Designing a nanobody against a bacterial rhodanese-related sulfurtransferase

The target is a bacterial rhodanese-related sulfurtransferase, or possibly one domain of it: MQLIEWMQEWVAKNCNGDWEHNQNFTITTIDNPGWSITVNLVDTDLEEKLFTTIDYDKSETDWYYCRVKNGRFEADGGVRNLVDMIHVFIKWAES

The starting nanobody, numbered sequentially along its chain, was: QVQLQESGGGLVQTGGSLRLSCKASGRTSDILFMAWSRQAPGKQREFVASIYTTLGNTYYSGSVKGRFTVSRDNAKETVYLQMNDLKPEDSAVYYCAAKVISASETETGVAEYWGRGTQVTVSS

Predicted structure:
């Protein structure tokens, strides 16, 4: 399954007439430079799922910080780490 | 801990093919991706190809795209690199790597493991 297709299907399965009316899956650039991912977990099967915070910092272009707090998955990372952070989310979601 | 063992290197003529293998052992369930990198004498190590364990997505450097194929056998915990249409510029030591995300007790859970490498030599 393509990475984009996985994200589309995950969002689609969490549409329940209410959840989808917020900014619930956001990917944006940040001024570090890099990427930020935010996923609303409230009313999803991940809401109560434990996540061990990842604090990885190898270089200016190879770093990411992933955590779950306040009902949200939040990840920030380097300009070349977008794909890694999405796969971190997938691996956690399917564990 | 994860251990990686490459095999399949050797001498091959320009235009030929070779298949590298990398067997992973240890705590392999925590592997996020496995990758191939290579290093020619006097050059920095460069990325060749990777495969993610989540969905099996593959990524290639521009210099090998269309000629090399990375694949994974989950049952044998082995990653392969099929190298076709080999060129003298592909001569290098090829290294297998795994990026592991530890699910356990510590705050920082990412580690990299590397194999010893296998030599590929492409003769003209």
């Amino acid at each position: 399954m393509q990475l984009i297709e996985w994200m589309q299907e995950w969002v689609a399965k969490n549409c329940n007439g209410d959840w989808e009316h917020n900014q619930n899956f956001t990917i944006t650039t940040i001024d570090n430079p890099g990427w930020s991912i935010t996923v609303n977990l409230v009313d999803t099967d991940l809401e109560e799922k434990l996540f061990t915070t990842i604090d990885y910092d190898k270089s200016e272009t190879d770093w990411y910080y992933c955590r779950v707090k306040n009902g949200r998955f939040e990840a920030d990372g380097g300009v070349r780490n977008l794909v890694d952070m999405i796969h971190v989310f997938i691996k956690w979601a399917e564990s | 801990q994860v251990q990686l063992q490459e095999s399949g290197g050797g001498l091959v003529q320009t235009g030929g093919s070779l298949r590298l293998s990398c067997k992973a052992s240890g705590r392999t369930s925590d592997i996020l991706f496995m990758a191939w990198s290579r290093q020619a004498p006097g050059k920095q190590r460069e990325f060749v190809a990777s495969i993610y364990t989540t969905l099996g997505n593959t990524y290639y450097s521009g210099s090998v795209k269309g000629r090399f194929t990375v694949s994974r056998d989950n049952a044998k915990e082995t990653v392969y690199l099929q190298m076709n249409d080999l060129k003298p510029e592909d001569s290098a030591v090829y290294y297998c790597a795994a990026k592991v995300i530890s699910a356990s007790e510590t705050e920082t859970g990412v580690a990299e493991y590397w194999g010893r490498g296998t030599q590929v030599t492409v003769s003209s």

All structures and changes in binding described here were predicted by a computational model, not measured.

The first mutant carried K99N in CDR3 of the starting design, which served as the baseline. The binder's K99 hydrogen-bonded to target Y56 and formed a salt bridge with target D62. The replacement was expected to reduce affinity sharply and was dropped. The model could not place the mutant with confidence, probably because asparagine lacks both the charge and the reach of lysine.

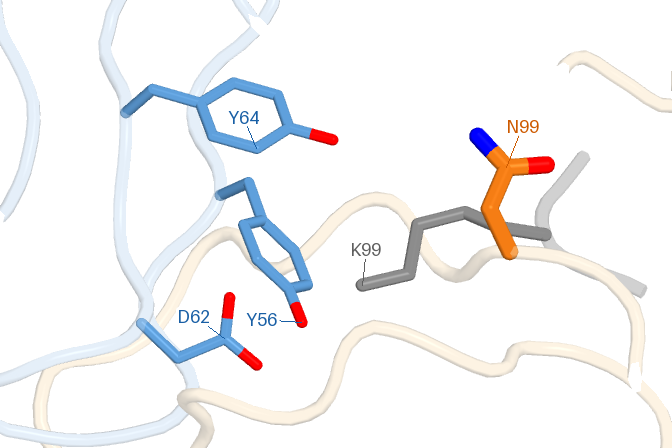
K99N near target Y56, D62 and Y64, with the mutant laid onto the earlier pose, the old side chain gray, the new one orange and target residues blue. Throughout, dashed lines are the polar contacts of just the one model drawn; the discussion ignores those that don't recur across predictions.

S104T altered a CDR3 serine that only grazed target T52. The calculation was indifferent, so the baseline stood. Threonine made the same glancing contact, suggesting that its extra methyl group had little to press against.

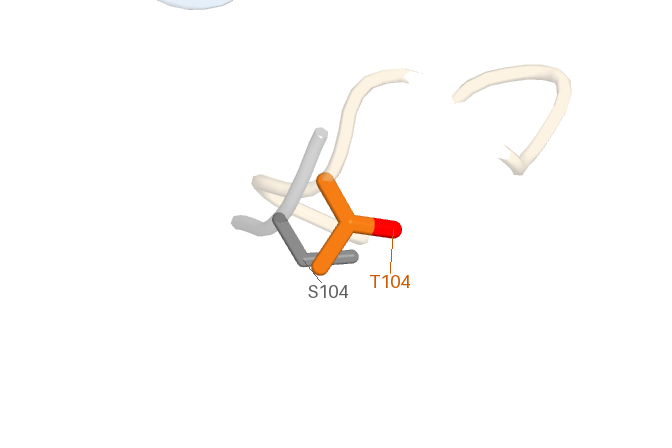
S104T, with no target residue close enough to be drawn.

Y52V and Y59W came together in CDR2. The binder's Y52 lay against the target's helical V83 and H87 and hydrogen-bonded to D84, while its Y59 rested on V83. This mutant ranked far lower and was discarded. No reliable pose emerged. Valine lacks the ring and hydroxyl of Y52, and tryptophan may have been too bulky, but their effects could not be separated.

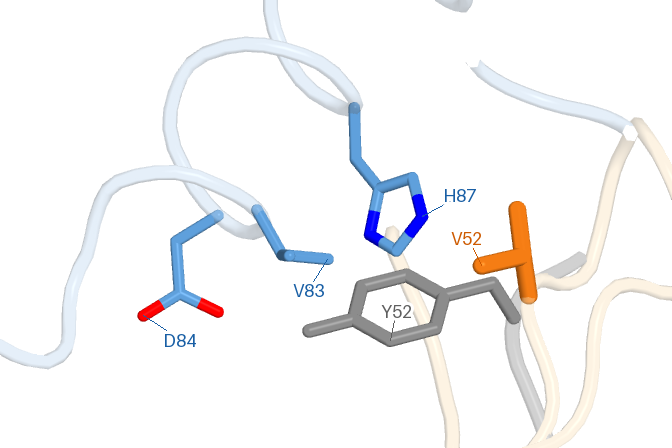
Y52V beside target V83, D84 and H87.

The next mutant paired Y59I with I101F, changing the tyrosine on target V83 and a CDR3 isoleucine nestled against target I54 and V88. By the model, it was much less likely to bind, and the baseline was kept. Its placement was uncertain. Both new side chains were hydrophobic, so shape may have been the problem at either site.

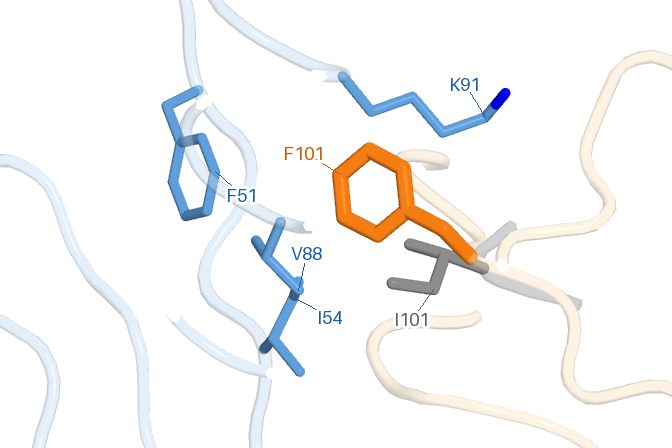
I101F among target F51, I54, V88 and K91.

Y59F removed only the hydroxyl from the binder ring that touched target V83. The calculation disfavored it, and tyrosine stayed. Phenylalanine still lay on V83, and the binder's L55 gained contact with target H87. These contacts did not explain the decline, since the hydroxyl had no evident partner on the target.

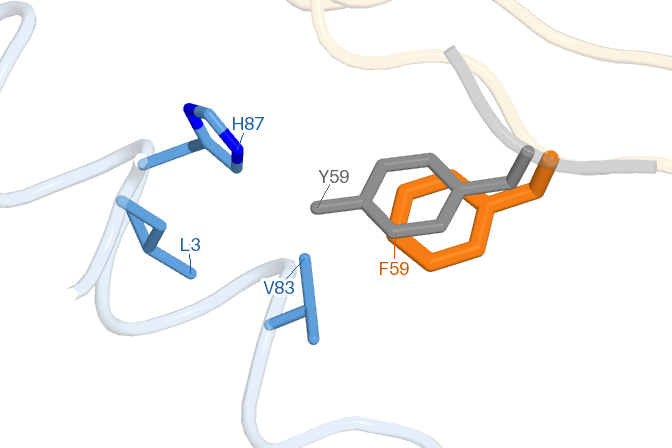
Y59F near target L3, V83 and H87.

Y52P was combined with T108V. The binder's Y52 engaged target V83, D84 and H87, whereas T108 in CDR3 merely brushed target T53, D55 and Y56. The pair was predicted to be severely damaging and was set aside. No dependable complex was modelled. Proline was the likelier cause, since it removes the tyrosine's contacts and constrains the backbone, though it was not tested alone.

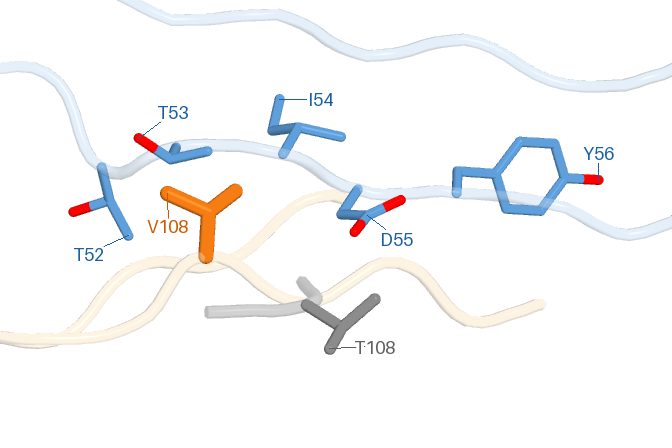
T108V along target T52 through Y56, with the mutant laid onto the earlier pose.

Y52R and N57S replaced CDR2 residues that both leaned on target H87, the tyrosine also reaching V83 and D84. A large loss of affinity was expected, and neither was kept. The model found no convincing pose. Arginine could in principle pair with D84, but it may have fitted the helix less well than a flat ring. The serine could also have contributed.

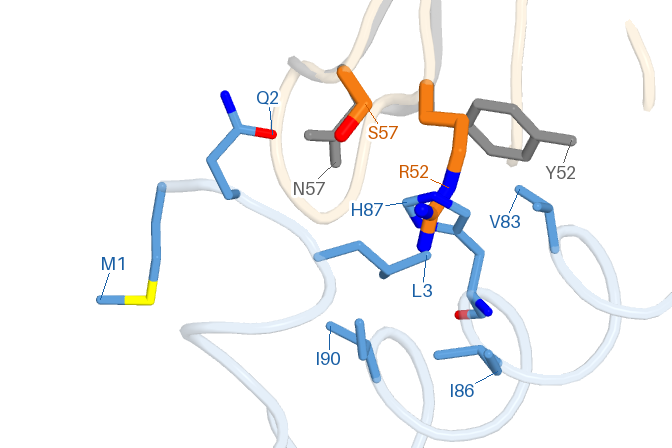
Y52R and N57S near target L3, V83, H87 and I90, with the mutant laid onto the earlier pose.

In CDR3, S104V changed the serine that skimmed target T52, and T106V changed a threonine with no lasting target contact. The mutant ranked level with the baseline and did not replace it. Neither valine held onto the target, although the binder's T108 gained a hydrogen bond between its backbone and that of target D55. Both side chains probably faced solvent, where added hydrophobicity offers little.

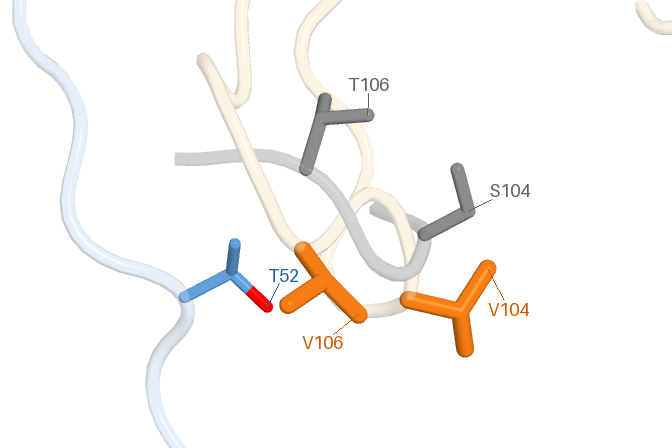
S104V and T106V, shown with target T52.

I31F enlarged a CDR1 residue that made only faint contact with target K91. It was expected to enhance affinity, and this mutant became the baseline. F31 hydrogen-bonded to K91 through its backbone, and the binder's Y52 now also pressed against target D84. Because the new bond did not involve the ring, phenylalanine may have helped indirectly by settling the loop.

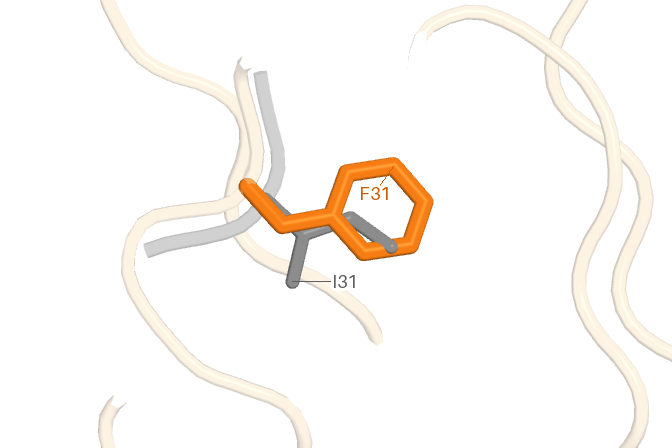
I31F, with no target residue near enough to be drawn.

L55F changed the CDR2 leucine that sat against the hydrophobic target residues L3, W6 and I90. It was strongly disfavored by the calculation, so leucine remained. The ring kept those partners and also reached target Q2. Elsewhere, the binder's K99 regained a salt bridge to target D62 that had lapsed in the new baseline, but the binder's E112 also approached that aspartate. An awkward fit for the ring, or repulsion between the acids, may have outweighed the extra contact.

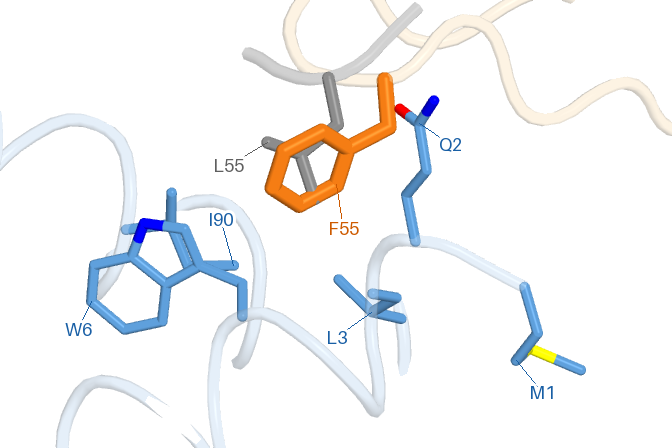
L55F among target M1, Q2, L3, W6 and I90.

T106G removed the side chain of a CDR3 threonine that had no persistent partner on the target. It was predicted to be tolerated, with no real gain, and the baseline was unchanged. Glycine likewise stayed clear of the target, consistent with a position outside the interface.

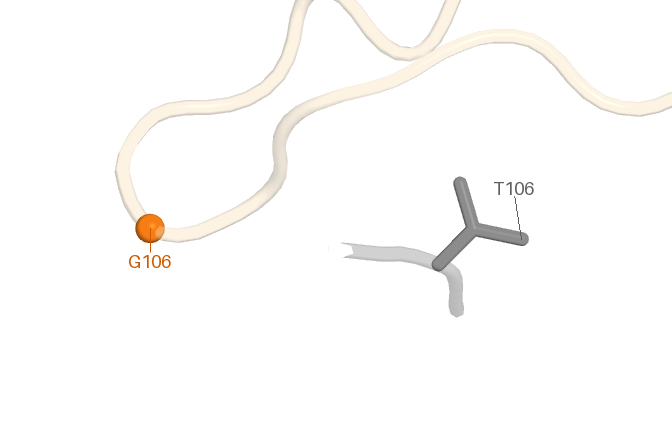
T106G, with the old binder laid onto the new pose and no target residue close enough to be drawn.

Y59M and K99Y altered the binder's tyrosine on target V83 and its lysine hydrogen-bonded to target Y56. The mutant ranked far below the baseline and was abandoned. Its pose could not be established. Each position had already proved sensitive alone, so losing the ring, the positive charge or both could have been responsible.

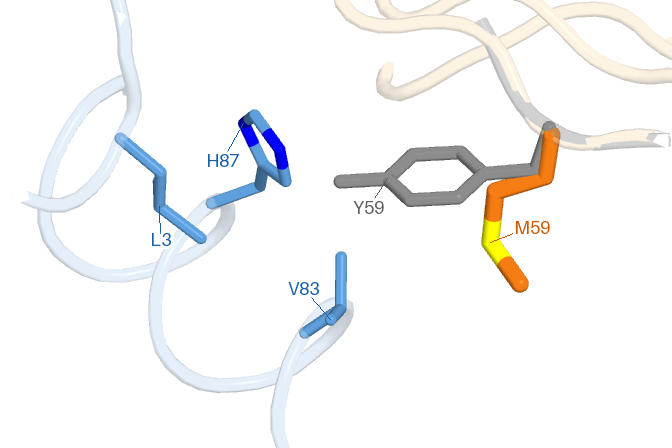
Y59M near target L3, V83 and H87, with the mutant laid onto the earlier pose.

D30N changed a CDR1 aspartate that just reached target K91, while I101T changed the CDR3 isoleucine, which in this baseline lay against target I54 and K91. Together they were expected to reduce affinity greatly, and neither was retained. N30 still grazed K91, and T101 kept K91 but lost I54. The binder's V110 came off target Y56, while its S102 moved against I54 and its K99 settled on Y56 and paired with D62. A smaller, polar residue at 101 probably covered I54 poorly, though removing a negative charge near K91 may also have mattered.

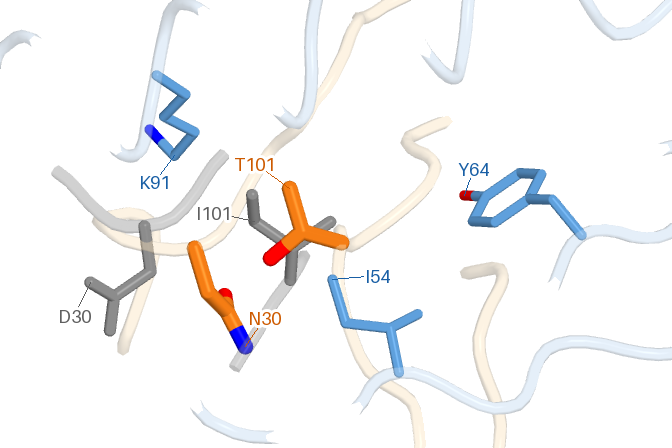
I101T and D30N near target I54, Y64 and K91.

G109L added a side chain to a CDR3 glycine lightly touching target T53 and I54. The model judged this mutant less likely to bind, and glycine was kept. Leucine found no stable contact, and CDR2 shifted. The binder's N57 gained hydrogen bonds to target H87 and the M1 backbone, but its T54 lost a hydrogen bond to H87, its L55 left L3, and its Y52 no longer pressed on D84. Glycine may have allowed a loop shape that leucine could not adopt.

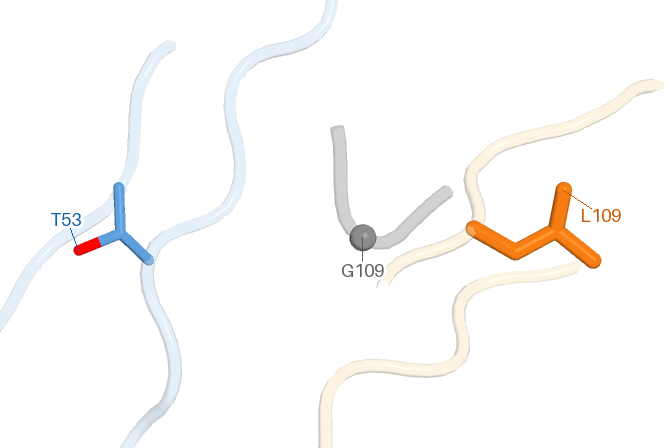
G109L beside target T53.

L32I, at a CDR1 leucine resting on target H87 and V88, was tried with L55F, at the leucine on target L3, W6 and I90. The combination was predicted to be highly damaging and went no further. It yielded no trustworthy pose. L55F alone had already ranked far lower, so this said little about isoleucine at 32.

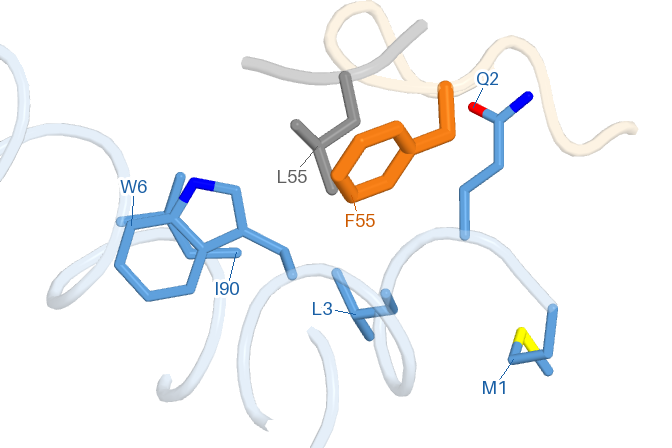
L55F in the double mutant, near target M1, Q2, L3, W6 and I90.

L55A and E112D shortened the binder's leucine on target L3, W6 and I90 and the CDR3 glutamate that formed a salt bridge with target K58. The calculation heavily disfavored the pair, leaving the baseline in place. The model could not settle on a complex. Alanine would leave the hydrophobic patch largely uncovered, and aspartate might fall short of K58, but neither effect was isolated.

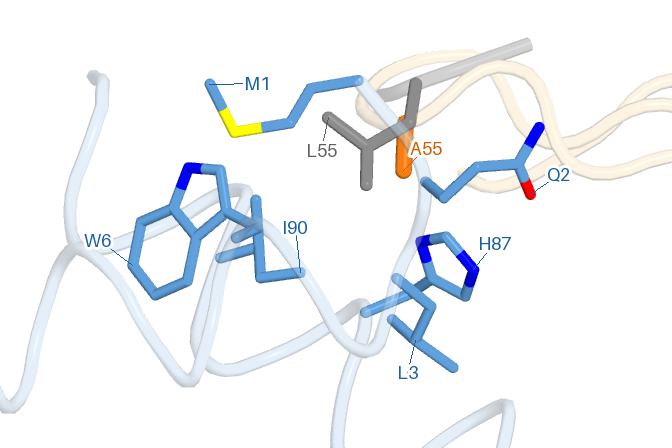
L55A near target L3, W6, H87 and I90.

F33V trimmed a CDR1 ring in marginal contact with target D84. Predicted affinity was essentially unchanged, and the replacement was not adopted. Valine made no consistent contact. The binder's K99 exchanged its hydrogen bond to target Y56 for salt bridges with D62 and D84, and its N57 bonded to the target's M1 backbone. These gains and losses may have balanced.

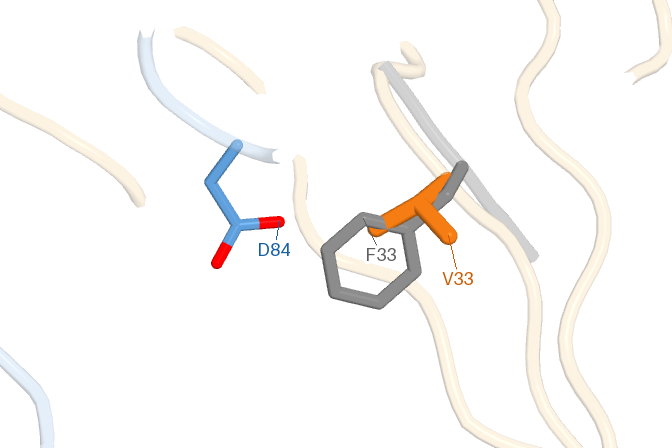
F33V beside target D84.

N57D was combined with T106G, changing the CDR2 asparagine that lay on target H87 and the CDR3 threonine that stood away from the target. This mutant ranked higher and became the baseline, keeping both replacements. D57 hydrogen-bonded to H87, while G106 remained out of contact. The binder's T54 lost its bond to H87 and its contact with K91 but now touched target E94, and the binder's Y52 no longer pressed on D84. Since T106G alone had been neutral, N57D probably supplied the gain, perhaps because a carboxylate is a stronger acceptor for histidine than an amide.

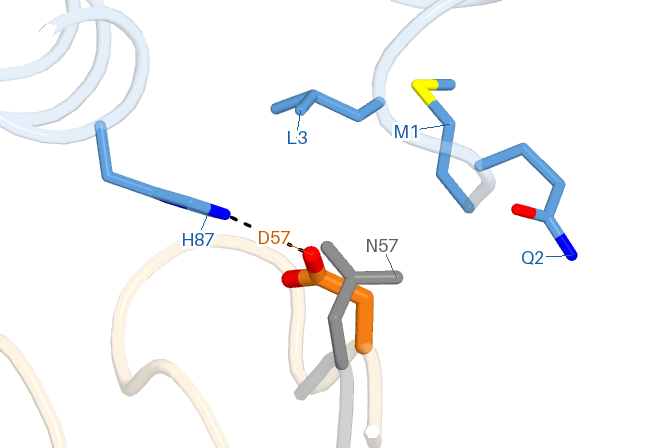
N57D near target M1, Q2, L3 and H87.

The best design overall carried I31F, N57D and T106G. It ranked far above the start, with a confidently predicted interface, and its sequence was: QVQLQESGGGLVQTGGSLRLSCKASGRTSDFLFMAWSRQAPGKQREFVASIYTTLGDTYYSGSVKGRFTVSRDNAKETVYLQMNDLKPEDSAVYYCAAKVISASEGETGVAEYWGRGTQVTVSS

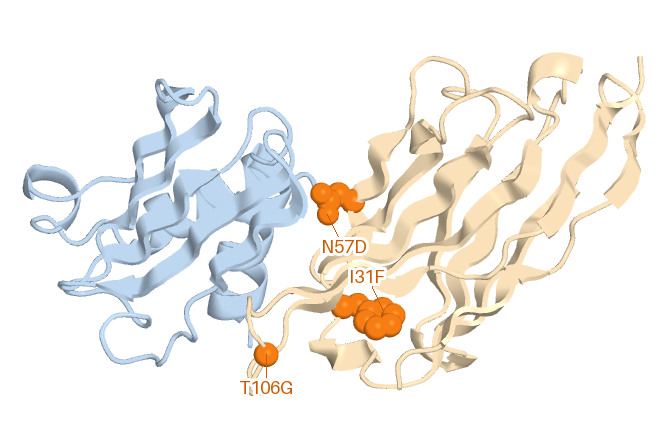
The final complex, with the target pale blue, the binder pale orange and side chains that differ from the start as orange spheres.

The predictions favor a binder that covers the target's helical face from V83 to E94 with closely fitted side chains. They prefer tyrosine at binder position 59, on V83, and support keeping Y52, which spans V83 and H87 and bonds to D84, although Y52 was only changed in pairs. Leucine at binder position 55 suits the patch formed by target L3, W6 and I90, and aspartate at 57 suits H87. The binder's L32 and T54 complete this face. In CDR1, phenylalanine is favored at 31, probably for loop shape, since in the final model the backbone bond to target K91 came from S29 and not F31.

Along the target's strands, the predictions favor lysine at binder position 99 for Y56 and D62, and glycine at 109. They also support retaining the binder's I101 on I54, V110 on Y56, E112 opposite K58 and the backbone bond from T108 to D55. Binder positions 33, 104 and 106 tolerated the replacements tried but offered no gain in themselves. The changes to avoid, by the model, are a bulky ring at 55, loss of the charge at 99 or the hydroxyl at 59, and a large side chain at 109.